Q: The target is the molybdopterin synthase sulfur carrier subunit from the TACK group, with this sequence: MMKIKVKFFALIRELAGTKEIEIECREGMKISDLLRELTNTLPDKFREYVFEGSEVSKSLIILVNGKGISEMKGLETELKDSDEIALLPPVSGG

The starting design is an 89-residue minibinder: DELKEMIDIVEAMIELLKQGSDAAVELVAEFLEELGENPLVKDLVKDYHKYYKKYKKAKGDKKKQKKIIKKIIDILEKLKKFFQKLLKQ

In silico complex, binder last:
Amino acid sequence: MMKIKVKFFALIRELAGTKEIEIECREGMKISDLLRELTNTLPDKFREYVFEGSEVSKSLIILVNGKGISEMKGLETELKDSDEIALLPPVSGG
Amino acid sequence: DELKEMIDIVEAMIELLKQGSDAAVELVAEFLEELGENPLVKDLVKDYHKYYKKYKKAKGDKKKQKKIIKKIIDILEKLKKFFQKLLKQ
């Protein structure tokens, strides 16, 4: 089991009801799997923001250890023990 | 409303920069590009672009990048105070 720290920023902090959580994940889990696990433990309003239907919202900004997942394998990025994940709303306007 | 959302985003970027997030520098650039036309913050945006260029040139030099990040944080703190003053008007 891996320990993953997830930090929530701005509006997402309000939707999650906390600034951060630690979650235990199985080895080989990916960002997409982490987001699903988070929706099982956090308020429904968090899930409704993070997911648009069955897909992760394209507006969600996801950082792994301070780096954007677009520089990695996106939602397929594998988690490692002690990773710090940051979730943010978009920083540039619609 | 929009000012409160901007303050929240600036605070998030400051927190991420203090934590050493490389992506936060790029997020600041995205945020400030939409503000650059506002004459009240034009000088702050210009200062940011100067340090952003220095940050990119300092790739591989963590000590130099840390000093530049402190300057970027100072700019964001000033921008936050500006938005907070507008919210009180």
């Amino acid at each position: 089991m891996m320990k993953i720290k997830v930090k929530f920023f701005a509006l997402i902090r309000e939707l999650a009801g906390t600034k951060e959580i630690e979650i235990e994940c199985r080895e080989g889990m990916k960002i997409s799997d982490l987001l699903r696990e988070l929706t099982n433990t956090l308020p429904d309003k968090f899930r409704e923001y993070v997911f648009e239907g069955s897909e992760v919202s394209k507006s969600l900004i996801i950082l792994v250890n301070g780096k954007g997942i677009s520089e990695m394998k996106g939602l397929e990025t594998e988690l490692k023990d002690s990773d710090e994940i940051a979730l943010l709303p978009p920083v540039s306007g619609g | 409303d929009e000012l409160k959302e901007m303050i929240d985003i600036v605070e998030a970027m400051i927190e991420l920069l203090k934590q050493g997030s490389d992506a936060a520098v790029e997020l600041v650039a995205e945020f400030l590009e939409e503000l650059g036309e506002n004459p009240l913050v034009k000088d702050l945006v210009k200062d940011y672009h100067k340090y952003y260029k220095k940050y990119k040139k300092a790739k591989g030099d963590k000590k130099k990048q840390k000093k530049i990040i402190k300057k970027i944080i100072d700019i964001l703190e000033k921008l936050k105070k500006f938005f907070q003053k507008l919210l009180k008007q």

Where do they meet?

A: On a largely hydrophobic target surface formed by Phe9, Ala10, Ile61, Leu63, Leu88 and Val91. Around it lie the target's Arg13 and Glu14, its Gly66 loop, and its tail from Pro89 to Gly93. The binder uses its first two helices and the loop between them. All structures and binding outcomes here come from computation, and none is measured.

Q: The starting design is the first template, the best so far against which each mutant is judged. What do the binder mutations p.Asp8Leu and p.Glu15Val do together?

A: In the first helix, Asp8 touches target Ala10 near the like-charged Glu14, while Glu15 lies against target Phe9 and forms a salt bridge with Arg13. The pair is a large predicted loss. No reliable binding arrangement emerges. Removing the salt bridge is a plausible cause, though the two effects are not separated.

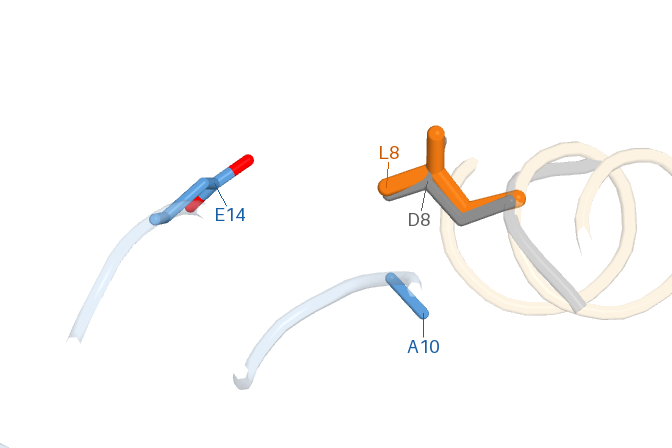
p.Asp8Leu overlaid on the template's pose near target Ala10 and Glu14, with the old side chain gray, the new one orange and target residues blue. Here and below, any dashes link polar atoms that lie close in one sampled model; the description keeps to bonds found in a majority of the models.

Q: What about p.Leu27Trp?

A: Leu27, in the second helix, rests on target Ile61 and Val91. The mutation is computed to be strongly unfavorable. The binder's placement becomes uncertain, probably because the indole is too large for the space leucine fills.

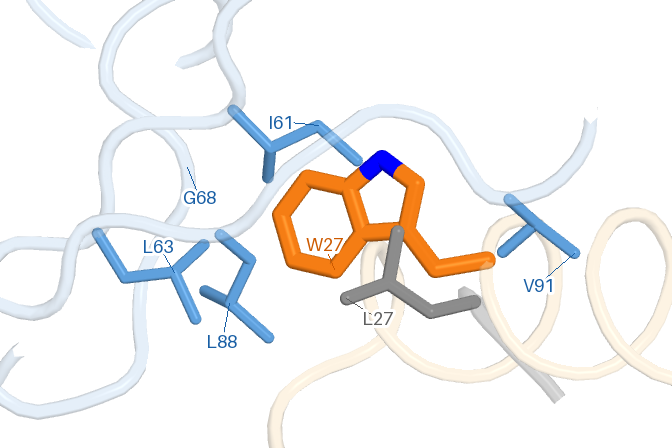
p.Leu27Trp among target Ile61, Leu63 and Val91.

Q: And p.Asp8Pro with p.Ser21Asn?

A: Asp8 contacts target Ala10, and Ser21, in the binder's loop, hydrogen-bonds to the backbone of target Gly66. A large loss is predicted, with no dependable docking. Proline may disrupt the first helix, and asparagine may crowd the loop.

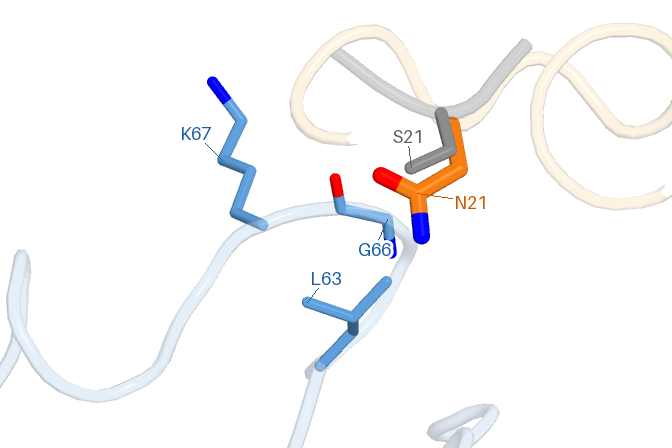
p.Ser21Asn overlaid on the template's pose near target Leu63, Gly66 and Lys67.

Q: How does p.Ala12Leu with p.Glu34Val fare?

A: Ala12 sits against target Phe9, and Glu34, in the second helix, against target Ser92. This mutant is computed to be highly unfavorable. Its contacts cannot be read with confidence, but leucine may overfill the gap between the first helix and the target.

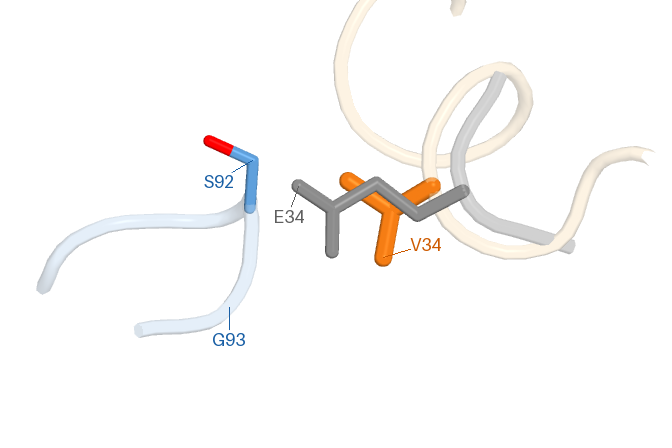
p.Glu34Val overlaid on the template's pose beside target Ser92 and Gly93.

Q: What follows from p.Ile9Met and p.Asp22Glu?

A: Ile9 touches target Val91, and Asp22, at the start of the second helix, shares a backbone hydrogen bond with target Gly66. The pair brings a predicted gain and becomes the template. Met9 reaches target Pro89 as well as Val91, while Glu22 keeps the bond. Flexible methionine may fit the tail better, although neither mutation is isolated.

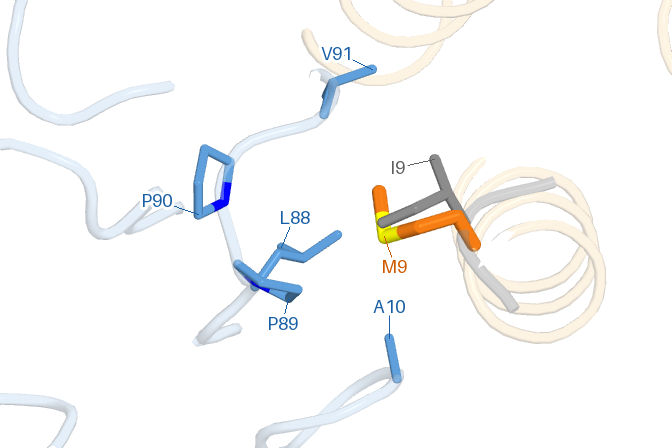
p.Ile9Met beside target Pro89 and Val91.

Q: What does p.Asp8Asn do on that template?

A: Asp8 still meets target Ala10 near Glu14. Predicted binding is essentially unchanged, so the template stays. Asn8 keeps the Ala10 contact, suggesting that removing the charge repulsion is not enough by itself.

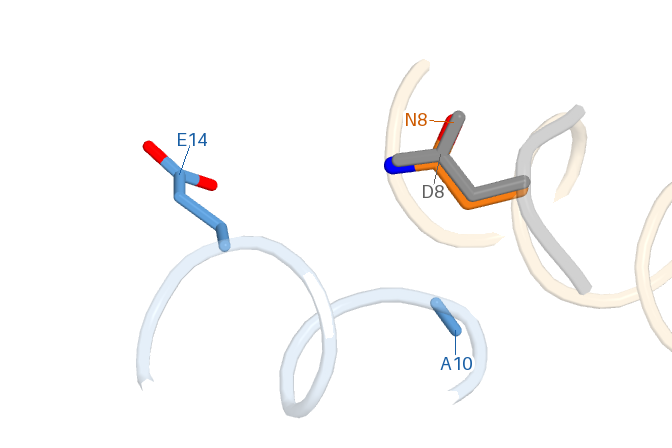
p.Asp8Asn near target Ala10 and Glu14.

Q: And p.Asp8Met with p.Pro39Lys?

A: Asp8 has those same neighbors, while Pro39, in a binder loop, makes no lasting target contact. The combination is computed to be favorable, and both mutations enter the template. Met8 rests on target Ala10 without the repulsion, and Lys39 stays off the interface. A longer nonpolar side chain may suit this edge, but an indirect contribution from Lys39 remains possible.

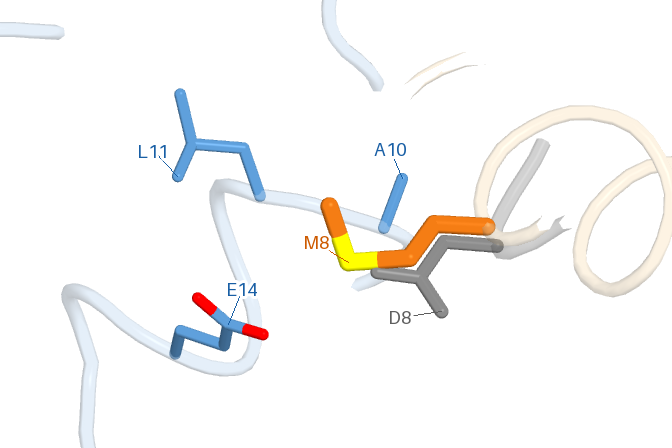
p.Asp8Met near target Ala10, Leu11 and Glu14.

Q: What about p.Glu15Ile alone?

A: Glu15 contacts target Phe9 and pairs with Arg13. The predicted loss is large, leaving no convincing bound arrangement. Like valine earlier, isoleucine cannot form the salt bridge and is less suited to a helix, either of which could matter.

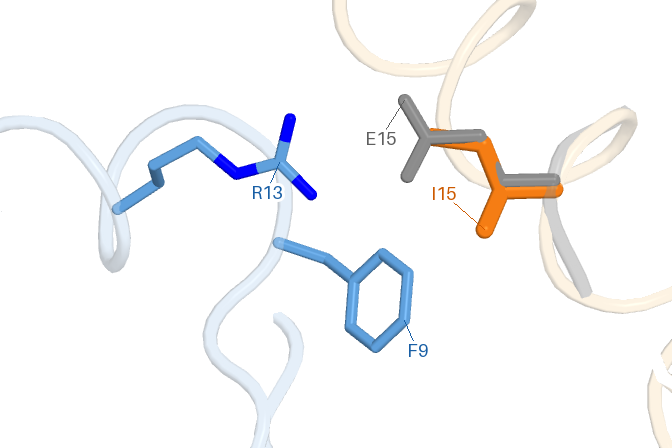
p.Glu15Ile overlaid on the template's pose beside target Phe9 and Arg13.

Q: How do p.Ala23Leu and p.Phe31Leu fare together?

A: In the second helix, Ala23 nestles against target Leu63 and Lys67 and shares a backbone hydrogen bond with Gly66. Phe31 only grazes target Val91. The mutant is computed to be unfavorable. Leu31 does contact Val91, but Leu23 retains only Leu63, and binder positions 22 and 23 both lose their bonds to Gly66. Extra bulk probably pushes the backbones apart.

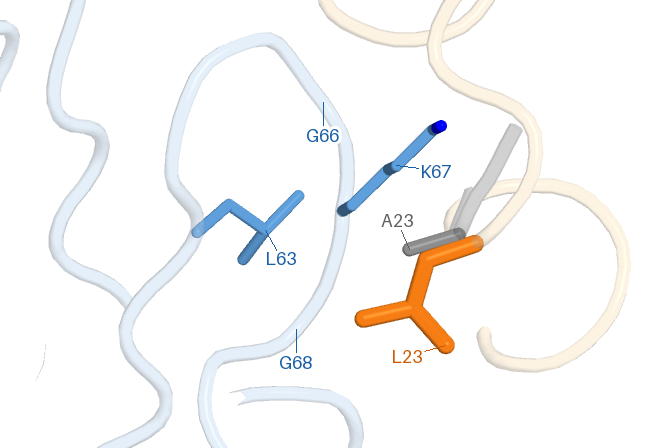
p.Ala23Leu beside target Leu63, Gly66 and Lys67.

Q: And if p.Ala23Leu comes with p.Met8Phe?

A: Ala23 lies against the target's Gly66 loop, and Met8 touches target Ala10. This is a large predicted loss, with no trustworthy placement. The rigid ring may add a second poor fit to the crowding at position 23.

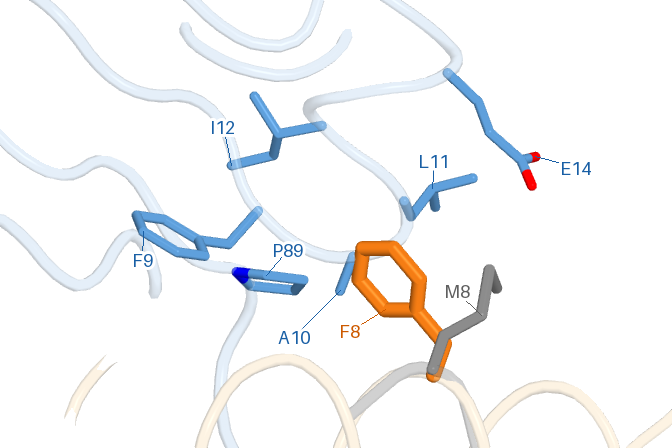
p.Met8Phe overlaid on the template's pose near target Ala10, Leu11 and Glu14.

Q: What does p.Ala12Ser do?

A: Ala12 rests on target Phe9. The mutation is computed to be about neutral and is not kept. Ser12 preserves that contact and hydrogen-bonds to the backbone of target Ala10, while binder Met8 now touches target Glu14. The new bond may only repay the cost of taking a hydroxyl out of water.

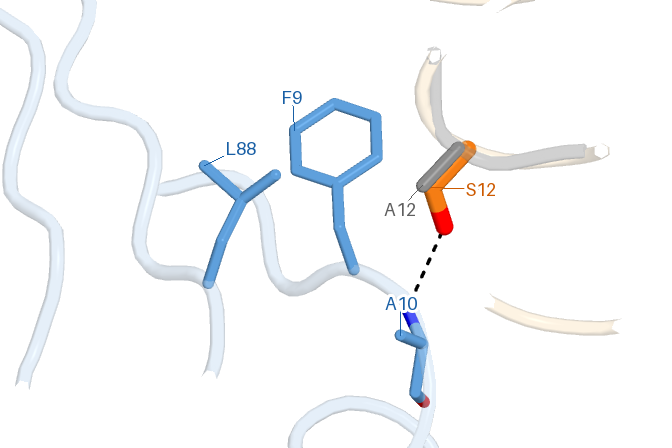
p.Ala12Ser beside target Phe9, Ala10 and Leu88.

Q: And p.Ser21Gln?

A: Ser21 touches target Gly66 and bonds to its backbone. The result is a predicted loss. Gln21 still touches Gly66 but makes no such bond, binder Glu22 loses its own, and binder Ala23 leaves target Lys67. The longer side chain seems to unseat its neighbors.

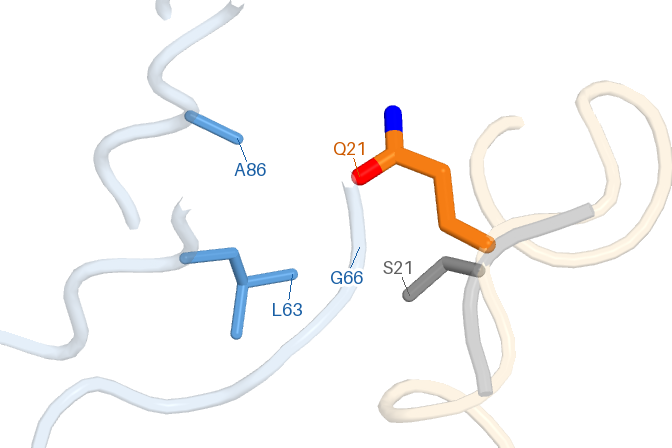
p.Ser21Gln near target Leu63, Gly66 and Ala86.

Q: What about combining p.Met8Phe and p.Ala12Leu?

A: Met8 and Ala12, a helical turn apart, contact target Ala10 and Phe9 respectively. The pair is computed to be strongly unfavorable, and the binder finds no reliable position. Crowding is a reasonable guess, but neither mutation appears alone, so the blame cannot be divided.

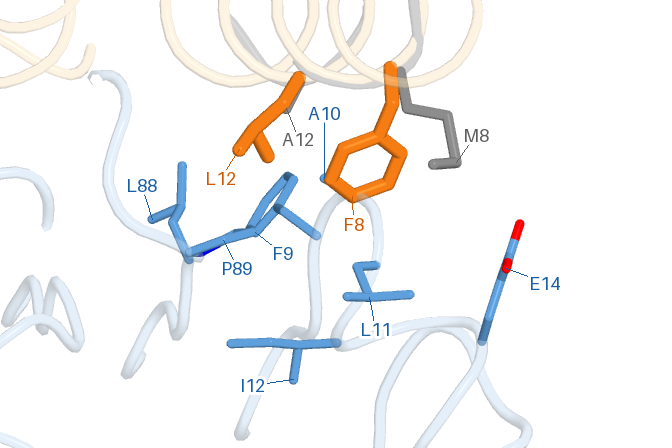
p.Ala12Leu and p.Met8Phe overlaid on the template's pose near target Phe9, Ala10 and Leu11.

Q: How does p.Ala23Asn fare?

A: Ala23 meets target Leu63 and Lys67 and bonds to Gly66. A large loss is predicted. Asn23 keeps Leu63 and the backbone bond but loses Lys67, while binder Met8 picks up target Glu14. These modest shifts do not explain the size of the loss, though a polar amide may be costly in so tight a spot.

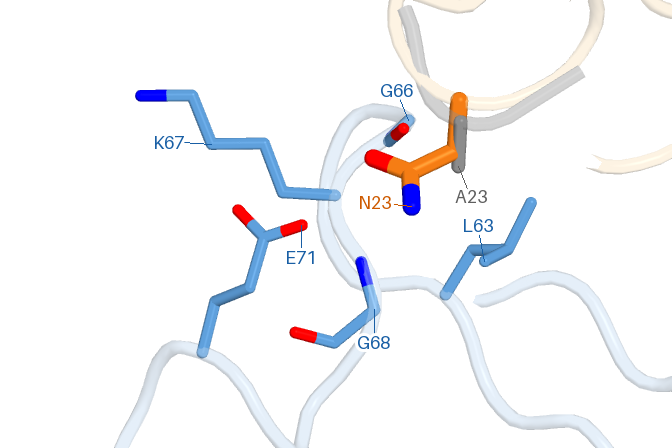
p.Ala23Asn beside target Leu63, Gly66 and Lys67.

Q: What happens with p.Ser21Gln plus p.Glu30Asp?

A: Ser21 bonds to target Gly66, and Glu30, in the second helix, leans on target Val91. The mutant is computed to be very unfavorable. Both positions still touch their partners and binder Met8 reaches target Glu14, but the Gly66 hydrogen bonds from positions 21 and 22 disappear. Since p.Ser21Gln alone costs less, the shorter Asp30 seems to add a penalty that the contacts do not explain.

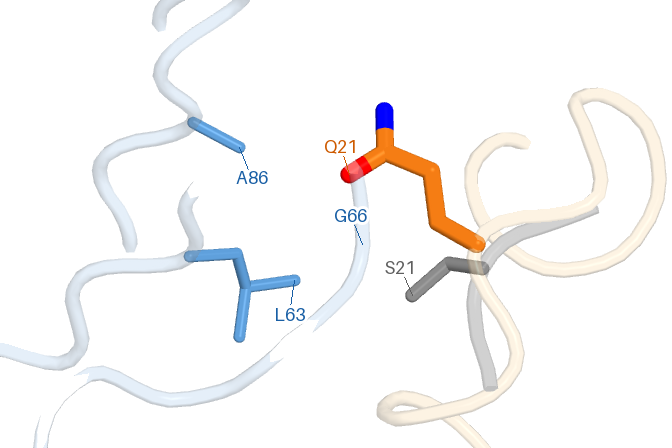
p.Ser21Gln with target Leu63, Gly66 and Ala86.

Q: And p.Glu5Tyr?

A: Glu5, early in the first helix, has no persistent target contact. The mutation gives a predicted gain and joins the template. Tyr5 lies against target Pro89 and Gly93 and hydrogen-bonds to the backbones of Pro90 and Ser92, although binder Glu30 slips away from target Val91. Tyrosine probably suits the tail by offering a ring to the proline and a hydroxyl to the exposed backbone.

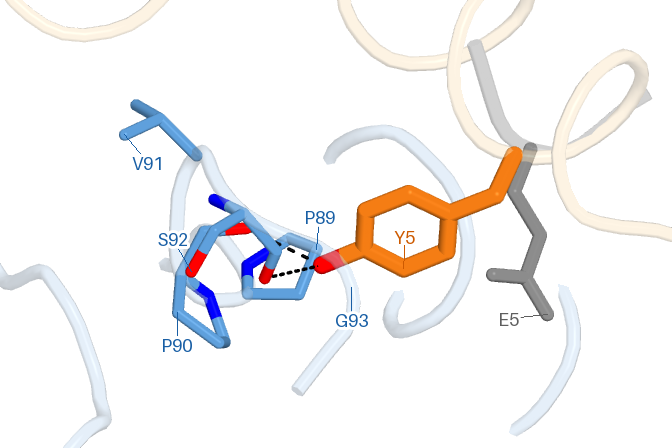
p.Glu5Tyr beside the target's tail, Pro89 to Gly93.

Q: What does p.Met8Glu do?

A: In this template, Met8 touches target Ala10 and Leu11. The change is computed to be unfavorable. Glu8 keeps Ala10, loses Leu11 and puts a negative charge near target Glu14. Reduced packing and repulsion probably both contribute.

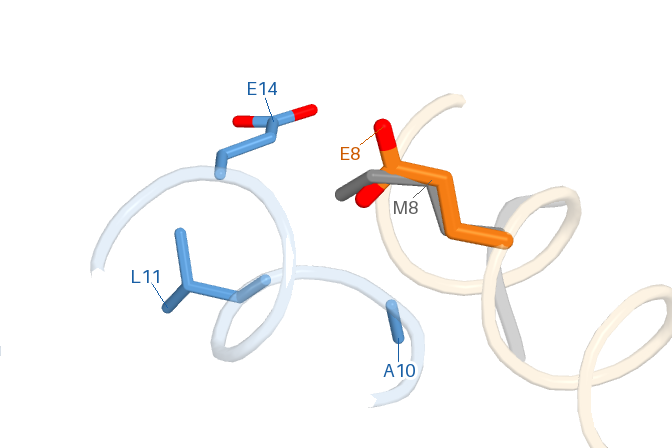
p.Met8Glu near target Ala10, Leu11 and Glu14.

Q: How about p.Ser21Ala with p.Glu30Gln?

A: Ser21 bonds to target Gly66, while Glu30 now only brushes target Val91. The prediction is about level, and the template stays. Ala21 touches Gly66 without the hydrogen bond, and Gln30 remains marginal. Unless the mutations offset each other, small size seems to matter more than the hydroxyl at position 21.

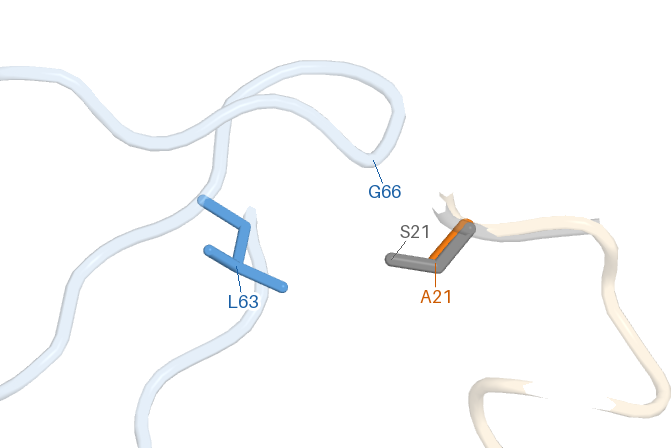
p.Ser21Ala beside target Leu63 and Gly66.

Q: And p.Glu22Tyr?

A: Glu22 shares a backbone hydrogen bond with target Gly66. This is a predicted loss. Tyr22 hardly reaches Gly66, binder Ser21 loses its bond there, and binder Ala23 leaves target Lys67, though binder Glu30 regains target Val91. Aspartate and glutamate both support the backbone pairing, so the bulky ring probably shifts this segment.

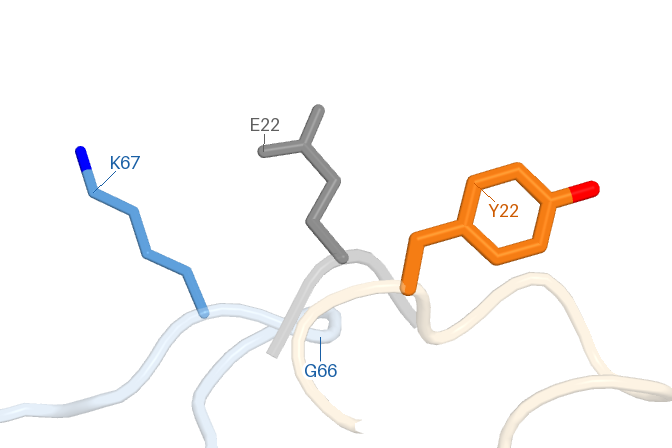
p.Glu22Tyr near target Gly66 and Lys67.

Q: Which design comes out best overall?

A: The template carrying p.Glu5Tyr, p.Asp8Met, p.Ile9Met, p.Asp22Glu and p.Pro39Lys. It is a large predicted gain over the start, with a confidently modelled interface. Its sequence is: DELKYMIMMVEAMIELLKQGSEAAVELVAEFLEELGENKLVKDLVKDYHKYYKKYKKAKGDKKKQKKIIKKIIDILEKLKKFFQKLLKQ

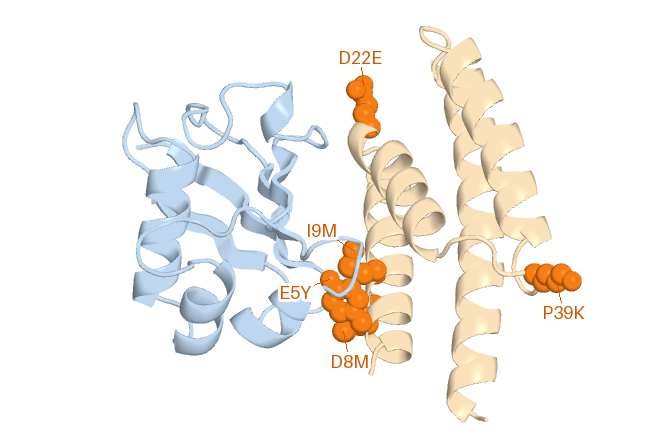
The final complex, with the target pale blue, the binder pale orange and side chains that differ from the start as orange spheres.

Q: What does this target want from a binder?

A: The predictions favor a first helix that engages the target's tail through Tyr5 and Met9 and covers target Ala10 and Leu11 with Met8. Of the retained mutations, only the tyrosine shows its gain in isolation. They also favor alanine or serine at binder position 12 against target Phe9, and glutamate at 15 opposite target Arg13.

Binder Leu16, never varied, covers target Phe9, Leu63 and Leu88, while binder Leu27 fits against target Ile61 and Val91. Between them, the predictions favor a small residue at 21, glutamate at 22 and alanine at 23, which let the binder's backbone pair with target Gly66.

They argue against negative charge at 8, branched hydrophobic residues at 15, tryptophan at 27 and bulky side chains from 21 to 23. Proline or phenylalanine at 8, leucine at 12 and aspartate at 30 also look risky, though that evidence comes only from double mutants.